The target was a HEPN domain-containing protein from Liquorilactobacillus satsumensis.

Target sequence: MEEKNYYLERAGIYRDGAQNAIELAAAGNLYTATLIFTSIKKASASELKKNTTNKAYHELLLKISESVEDKQELLNELGNIRQSCRNFIATFNKG

Starting nanobody, numbered sequentially along the chain: QVQLVESGGGLVQAGGSLRLSCAASGSISSILYMGWYRQAPGKERELVAAIYTGDGRPYYADSVKGRFTISRDNAKNTVYLQMNSLKPEDTAVYYCAAFDLSILNFYWGQGTQVTVSS

The two are predicted to dock like this:
């Protein structure tokens, strides 16, 4: 079992969480989208406390945990999270 | 892992009622909400009703407000959808769904058909 697969799987989870929240917001359910956004932030902050050894993944978690909780910026913040996760995955795969 | 077991679908005449049940089992401590989505032929799956595990707050799509009631039995980890004043446009496969914070994604039931005849 490789630790590289762990970081890719975790980044994928955050990416998909952001996508799920974006889709709910687009369907008019901003309340659920906000709850998912808050949960993404909490999960990333909790994972930061574990002091990951992968520097790029640590920086990803920082970006996610520091996202602004503001209803007017919800879609922008979720889009930024999704893109940061995509960038991490793309860079990680190219080595 | 979460398992969702649905029951209560069927054929009913317009104006009638049905009650759907969905029991959750497995590693359920991280479920944010449970509810029902529905999908009619040729349409996208849509959220119908949800109940949030933290505060018990319900959510309803505008198309079902006042007709459907979602509730939860905390002791049984079971969610109910009481569907009243059913209309033919409520005809769909109804899927129980649970959003799990540990994977930031859904678990789905197998679906139960609800058919409302005029």
């Amino acid at each position: 079992m490789e630790e590289k697969n762990y970081y890719l799987e975790r980044a994928g989870i955050y990416r998909d969480g952001a996508q799920n929240a974006i889709e709910l917001a687009a369907a008019g359910n901003l309340y659920t989208a906000t709850l998912i956004f808050t949960s993404i932030k909490k999960a990333s902050a909790s994972e930061l406390k574990k002091n990951t050894t992968n520097k790029a993944y640590h920086e990803l978690l920082l970006k996610i945990s520091e996202s602004v909780e503001d209803k007017q910026e919800l879609l922008n913040e979720l889009g930024n999270i999704r893109q940061s996760c995509r960038n991490f995955i793309a860079t990680f795969n190219k080595g | 892992q979460v398992q969702l077991v649905e029951s209560g679908g069927g054929l009913v005449q317009a104006g009638g009622s049905l009650r759907l049940s969905c029991a959750a089992s497995g590693s359920i401590s991280s479920i944010l909400y449970m509810g029902w989505y529905r999908q009619a032929p040729g349409k996208e799956r849509e959220l119908v009703a949800a109940i949030y595990t933290g505060d018990g707050r319900p959510y309803y799509a505008d198309s079902v407000k006042g007709r459907f009631t979602i509730s939860r039995d905390n002791a049984k980890n079971t969610v109910y959808l009481q569907m009243n004043s059913l209309k033919p446009e409520d005809t769909a496969v109804y899927y129980c769904a649970a959003f799990d914070l540990s994977i930031l994604n859904f678990y789905w039931g197998q679906g139960t058909q609800v058919t409302v005849s005029s």

All structures and binding outcomes here are predictions from modeling, and none was measured.

The first variant made two CDR3 swaps, L101→E and L104→F, and was predicted to be helpful. L101 had only brushed the target's S39, whereas glutamate hydrogen-bonded to it. F104 kept the leucine's contacts with target I13, Y14, G17 and I40 and its backbone hydrogen bond to N20, while also reaching S39 and A43. The ring probably covered this largely nonpolar patch better, though neither swap was tested alone. This became the parent sequence.

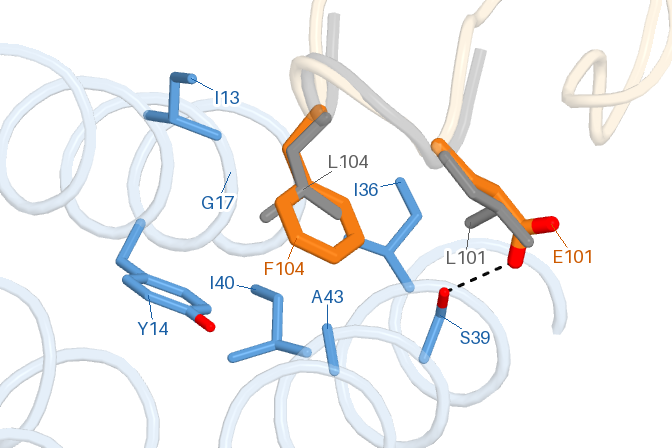
L104→F and L101→E near target I13, Y14, S39 and I40, with old side chains gray, new ones orange and target residues blue. The close-ups each come from a single predicted structure, whose polar contacts are dashed; the text follows the consensus of the predictions, so the two can differ.

F99→L with F106→V, both in CDR3, gave a large predicted loss. Both rings had rested against the target's N20, and neither smaller replacement did. L99 lay against target L35 and I36, V106 met T32, and the nanobody moved, breaking its Y52 hydrogen bond to T32.

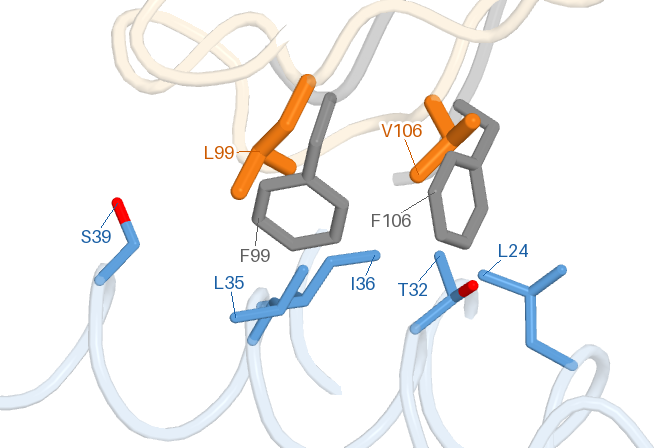
F99→L and F106→V near target T32, L35 and I36, with the old binder laid onto the new pose.

Combining Y52→F in CDR2 with N105→F and F106→M in CDR3 was computed to be strongly unfavorable. Y52 had touched target Y31, T32 and L35, but F52, lacking the hydroxyl, kept only L35. F105 could not reproduce the asparagine's hydrogen bond to target N20, and M106 moved to T32. Losing both polar anchors may explain the result.

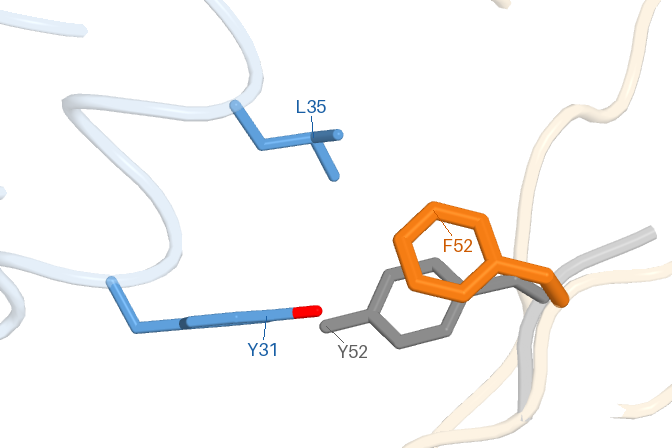
Y52→F near target Y31 and L35, with the old binder laid onto the new pose.

A variant with Y33→D in CDR1 and N105→K was expected to be a much weaker binder. Neither charged side chain found a lasting partner, so the contact with target T32 and the hydrogen bond to N20 disappeared. The binder's Y52 also let go of target Y31 and T32 as the nanobody repositioned.

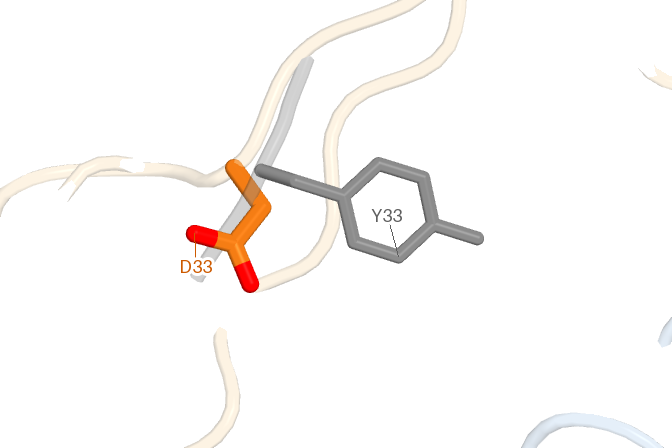
Y33→D, with the old binder laid onto the new pose and no target residue close enough to draw.

P58→T in CDR2, together with F106→V, was predicted to be very harmful. Position 58 made no consistent contact either way. Valine gave up the ring's contact with target N20 and only skimmed T32, while the binder's Y52 came off T32 in an altered pose.

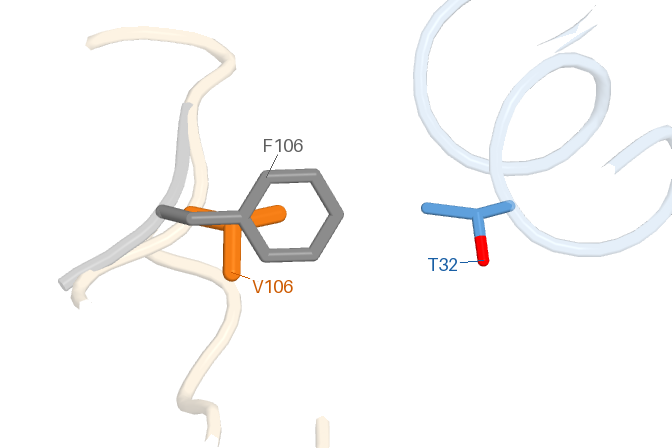
F106→V beside target T32, with the old binder laid onto the new pose.

Y33→D, F99→L and F106→V together were expected to reduce affinity sharply. In a changed orientation, D33 and framework Y37 hydrogen-bonded to target T32 and N29, respectively. L99 held target I36 and V106 reached L24, but both had left N20. The new bonds apparently did not make up for that, or for the binder's Y52 leaving T32.

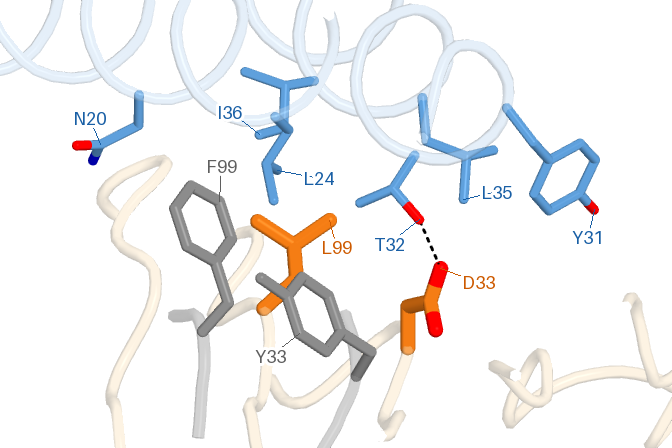
F99→L and Y33→D near target N20, Y31, T32, L35 and I36.

D55→L in CDR2, with F104→W and N105→Y, produced a large predicted loss, and the complex could not be modeled reliably. D55 had merely grazed target Y31. The other swaps put bulkier rings where the loop fitted against the target's G17 and N20, so crowding was a plausible cause.

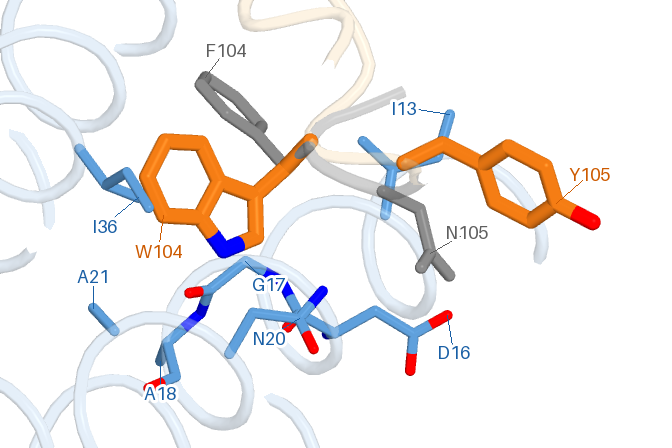
F104→W and N105→Y near target I13, G17 and N20, with the variant laid onto the earlier design's pose.

The CDR3 pair S102→H and N105→D was computed to be highly unfavorable, again with no dependable placement. S102 had sat lightly against target R10 and I13. Aspartate matches asparagine in size but lacks its donor amide and adds a charge, which may have spoiled the pairing with target N20.

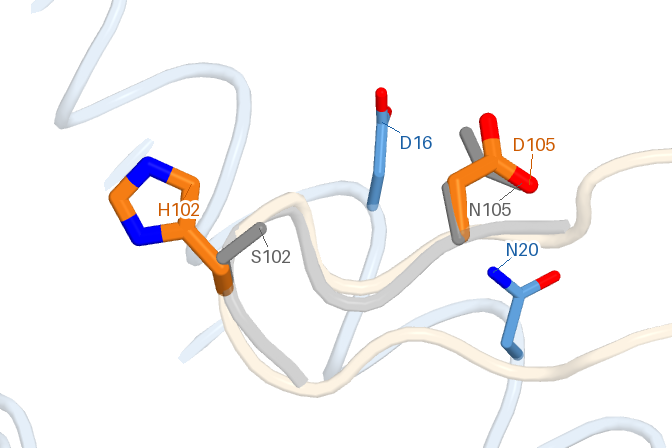
N105→D and S102→H near target D16 and N20, with the variant laid onto the earlier design's pose.

With Y33→D, Y52→I and N105→K, the nanobody was expected to be a weaker binder. It settled differently, with D33 hydrogen-bonding to target Y31, I52 just grazing that residue, and framework Y37 and L47 engaging T32 and Y31. K105, however, made only glancing contact with target N20, in place of a hydrogen bond.

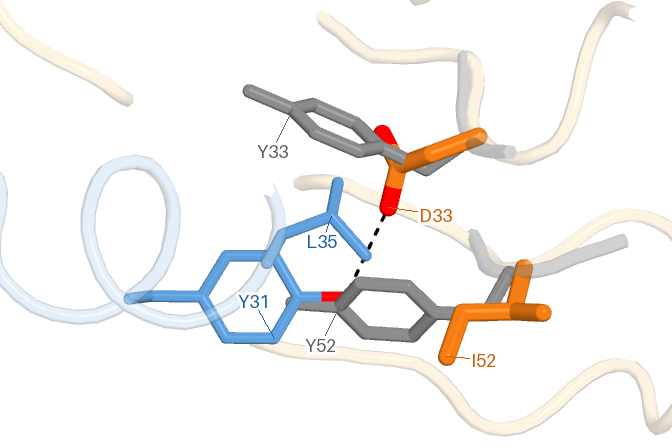
Y52→I and Y33→D near target Y31 and L35, with the old binder laid onto the new pose.

T53→A in CDR2 plus N105→Y was predicted to be severely harmful. Neither residue at position 53 engaged the target steadily. Y105 lost the hydrogen bond to target N20, and the accompanying movement cost the binder's Y52 its bond to T32.

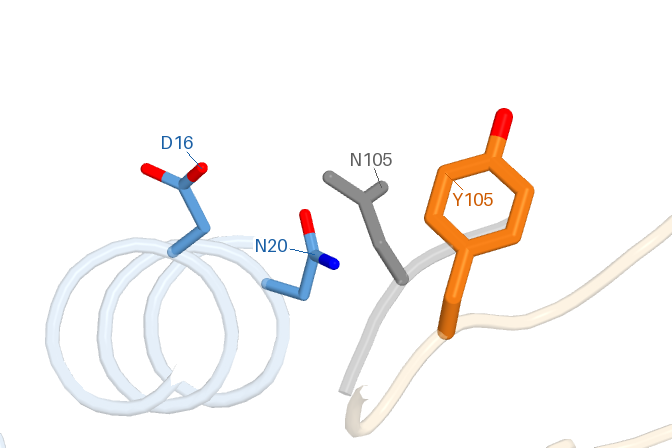
N105→Y beside target D16 and N20.

The triple swap F99→L, N105→K and F106→V was a predicted loss. L99 retained target I36, but none of the three positions held N20 firmly any longer, and V106 only brushed L24, T32 and I36. Framework Y37 gained a hydrogen bond to target T32 as the binder's Y52 lost its own.

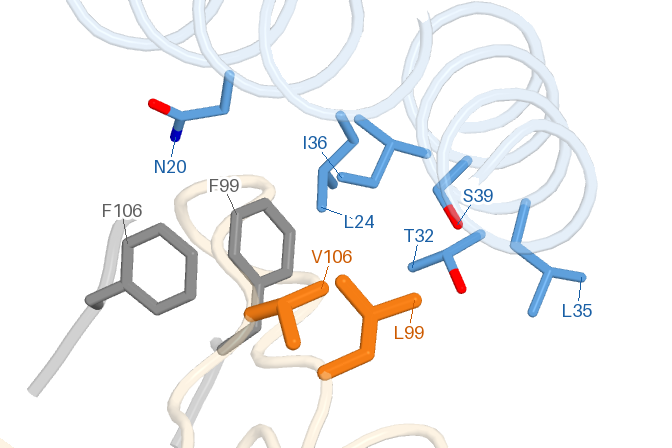
F99→L and F106→V near target N20, L24, T32 and I36.

Y52→V, S102→W and F104→N were expected to reduce affinity greatly, and no trustworthy binding mode emerged. Valine removed the ring and hydroxyl that had met target T32, and tryptophan added bulk near R10 and I13. Small, polar asparagine was probably a poor match for the patch around target I13, Y14 and I40.

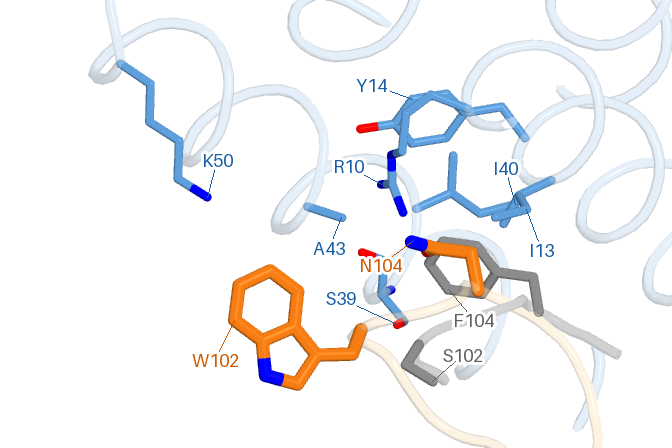
F104→N and S102→W near target R10, I13, Y14 and I40.

D55→N with F99→I was computed to be very unfavorable and left the nanobody's position uncertain. Isoleucine, branched close to the backbone, may have fitted poorly where F99 had met target N20 and I36, but no contacts were available to show this or to clear the swap at 55.

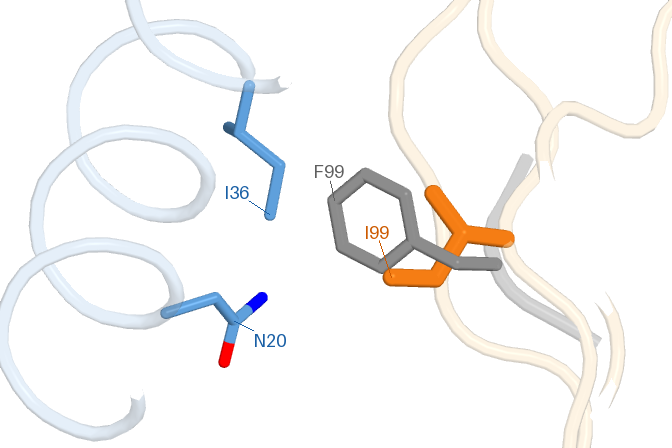
F99→I near target N20 and I36, with the variant laid onto the earlier design's pose.

Pairing Y52→W with F104→N brought a steep predicted loss and no credible model of the complex. Tryptophan replaced the hydroxyl bonded to target T32 with a larger ring system, while asparagine again withdrew nonpolar surface from target I13, Y14 and I40. Either could have been responsible.

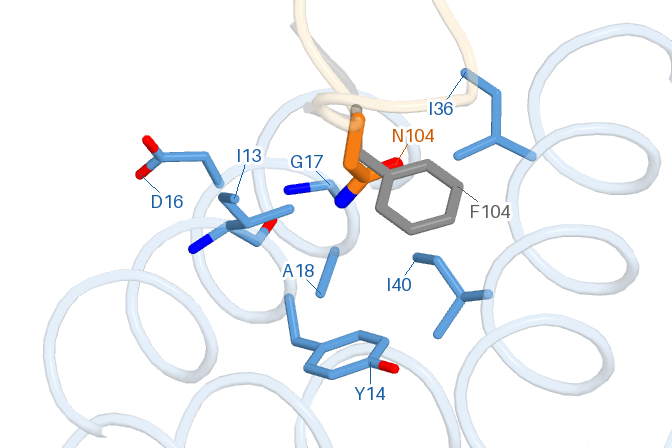
F104→N near target I13, Y14, G17 and I40, with the variant laid onto the earlier design's pose.

Y33→D, Y52→I and F99→L together were expected to enhance affinity. The new side chains touched little: D33 and I52 skimmed target Y31, D33 also grazed L35, and L99 kept I36. The nanobody reseated, however, so that framework Y37 hydrogen-bonded to target N29 and T32 and framework L47 lay against N29. Trimming three aromatics may have let the framework approach. Unlike the related losing triples, this variant kept both N105 and F106. It became the parent sequence, retaining E101 and F104.

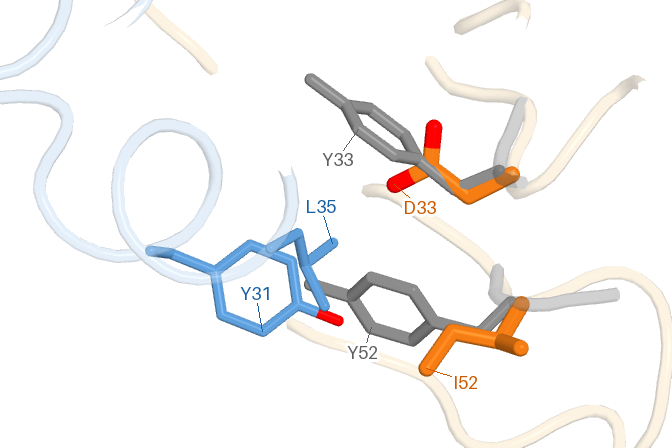
Y52→I and Y33→D near target Y31 and L35, with the old binder laid onto the new pose.

On this parent, S102→N, F104→L and N105→D were predicted to be very harmful, and the model found no convincing arrangement. Leucine had made good contacts at 104 in the starting nanobody, so suspicion fell more on disturbing N105's bond to target N20, though the swaps were not separated.

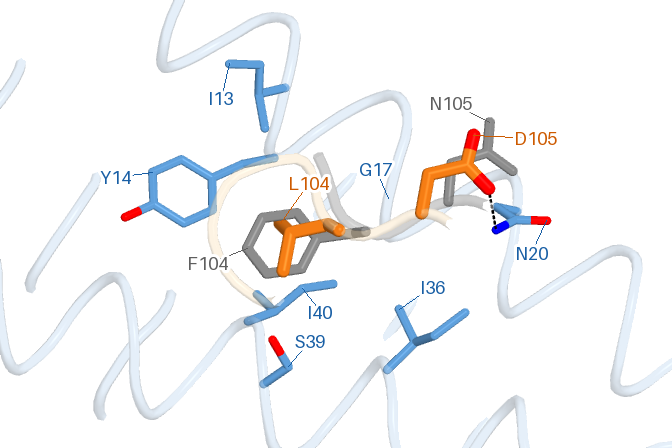
F104→L and N105→D near target I13, Y14, N20 and I40.

N105→K with F106→V was expected to give a far weaker binder. F106 now sat against target L24 and T32, which valine could only brush, and lysine again failed to hydrogen-bond to N20. The rest of the interface held, suggesting a local loss.

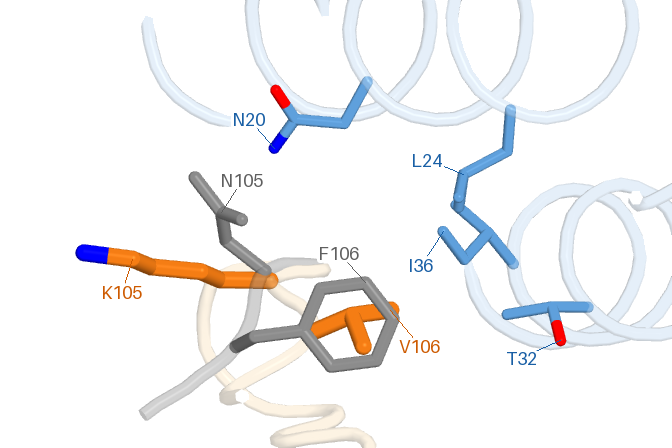
F106→V and N105→K near target N20, L24, T32 and I36.

P58→T and F106→V, repeated on the current parent sequence, were computed to be strongly unfavorable. Position 58 stayed out of contact, and valine loosened the fit against target L24 and T32. The binder's Y37 and E101 also lost their hydrogen bonds to target N29 and S39.

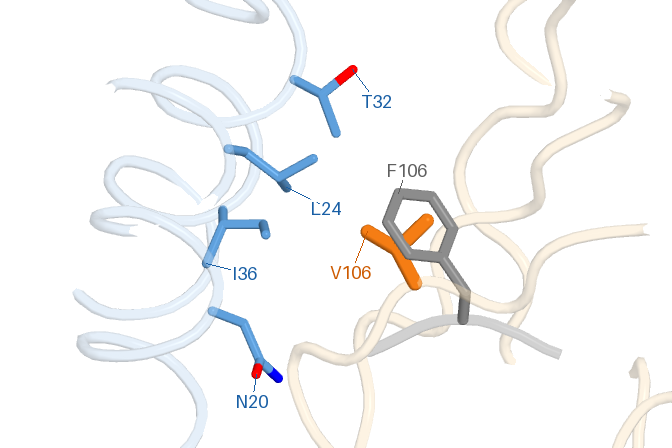
F106→V near target N20, L24, T32 and I36.

Y59→F in CDR2 with S102→Y was a predicted loss. F59 still lay against target Y31, and Y102 gained a backbone hydrogen bond to R10. The binder's E101 lost its bond to target S39, however, perhaps because the bulky neighbor disturbed the loop.

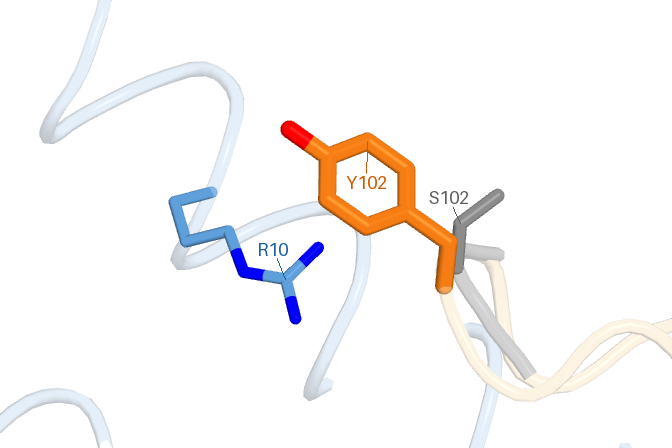
S102→Y beside target R10.

The best design therefore carried Y33→D, Y52→I, F99→L, L101→E and L104→F. It had a confidently modeled interface and was expected to be a much stronger binder than the starting nanobody.

Its sequence: QVQLVESGGGLVQAGGSLRLSCAASGSISSILDMGWYRQAPGKERELVAAIITGDGRPYYADSVKGRFTISRDNAKNTVYLQMNSLKPEDTAVYYCAALDESIFNFYWGQGTQVTVSS

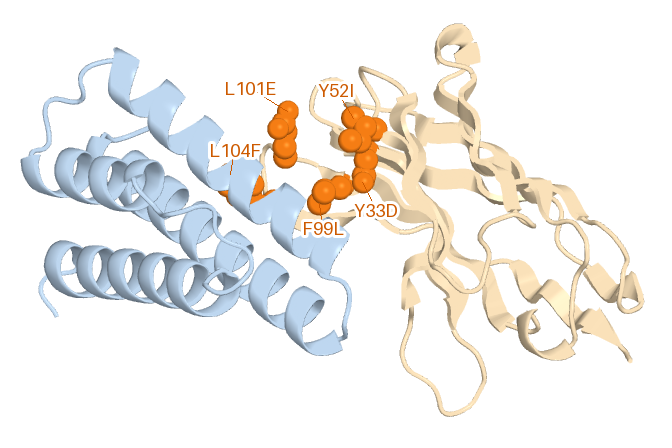
The whole final complex, with the target pale blue, the binder pale orange and side chains that differ from the start as orange spheres.

The predictions favored a CDR3 that matched the target's helices with both rings and polar groups: phenylalanine at 104 over target I13, Y14, G17, I40 and A43, glutamate at 101 for S39, asparagine at 105 for N20, and phenylalanine at 106 against L24 and T32. Leucine at 99 sufficed for target I36 when accompanied by the smaller D33 and I52. In that arrangement, the binder's Y37 supplied hydrogen bonds to target N29 and T32, while its L47 and Y59 covered Y31.

Every variant that replaced N105 or F106 was a predicted loss, as was every one that enlarged S102 or put asparagine or tryptophan at 104. These swaps always came with others, so individual blame remained an inference. Within that limit, the models favored keeping the bond to target N20 and both CDR3 rings, and reducing bulk at binder positions 33, 52 and 99 as a set.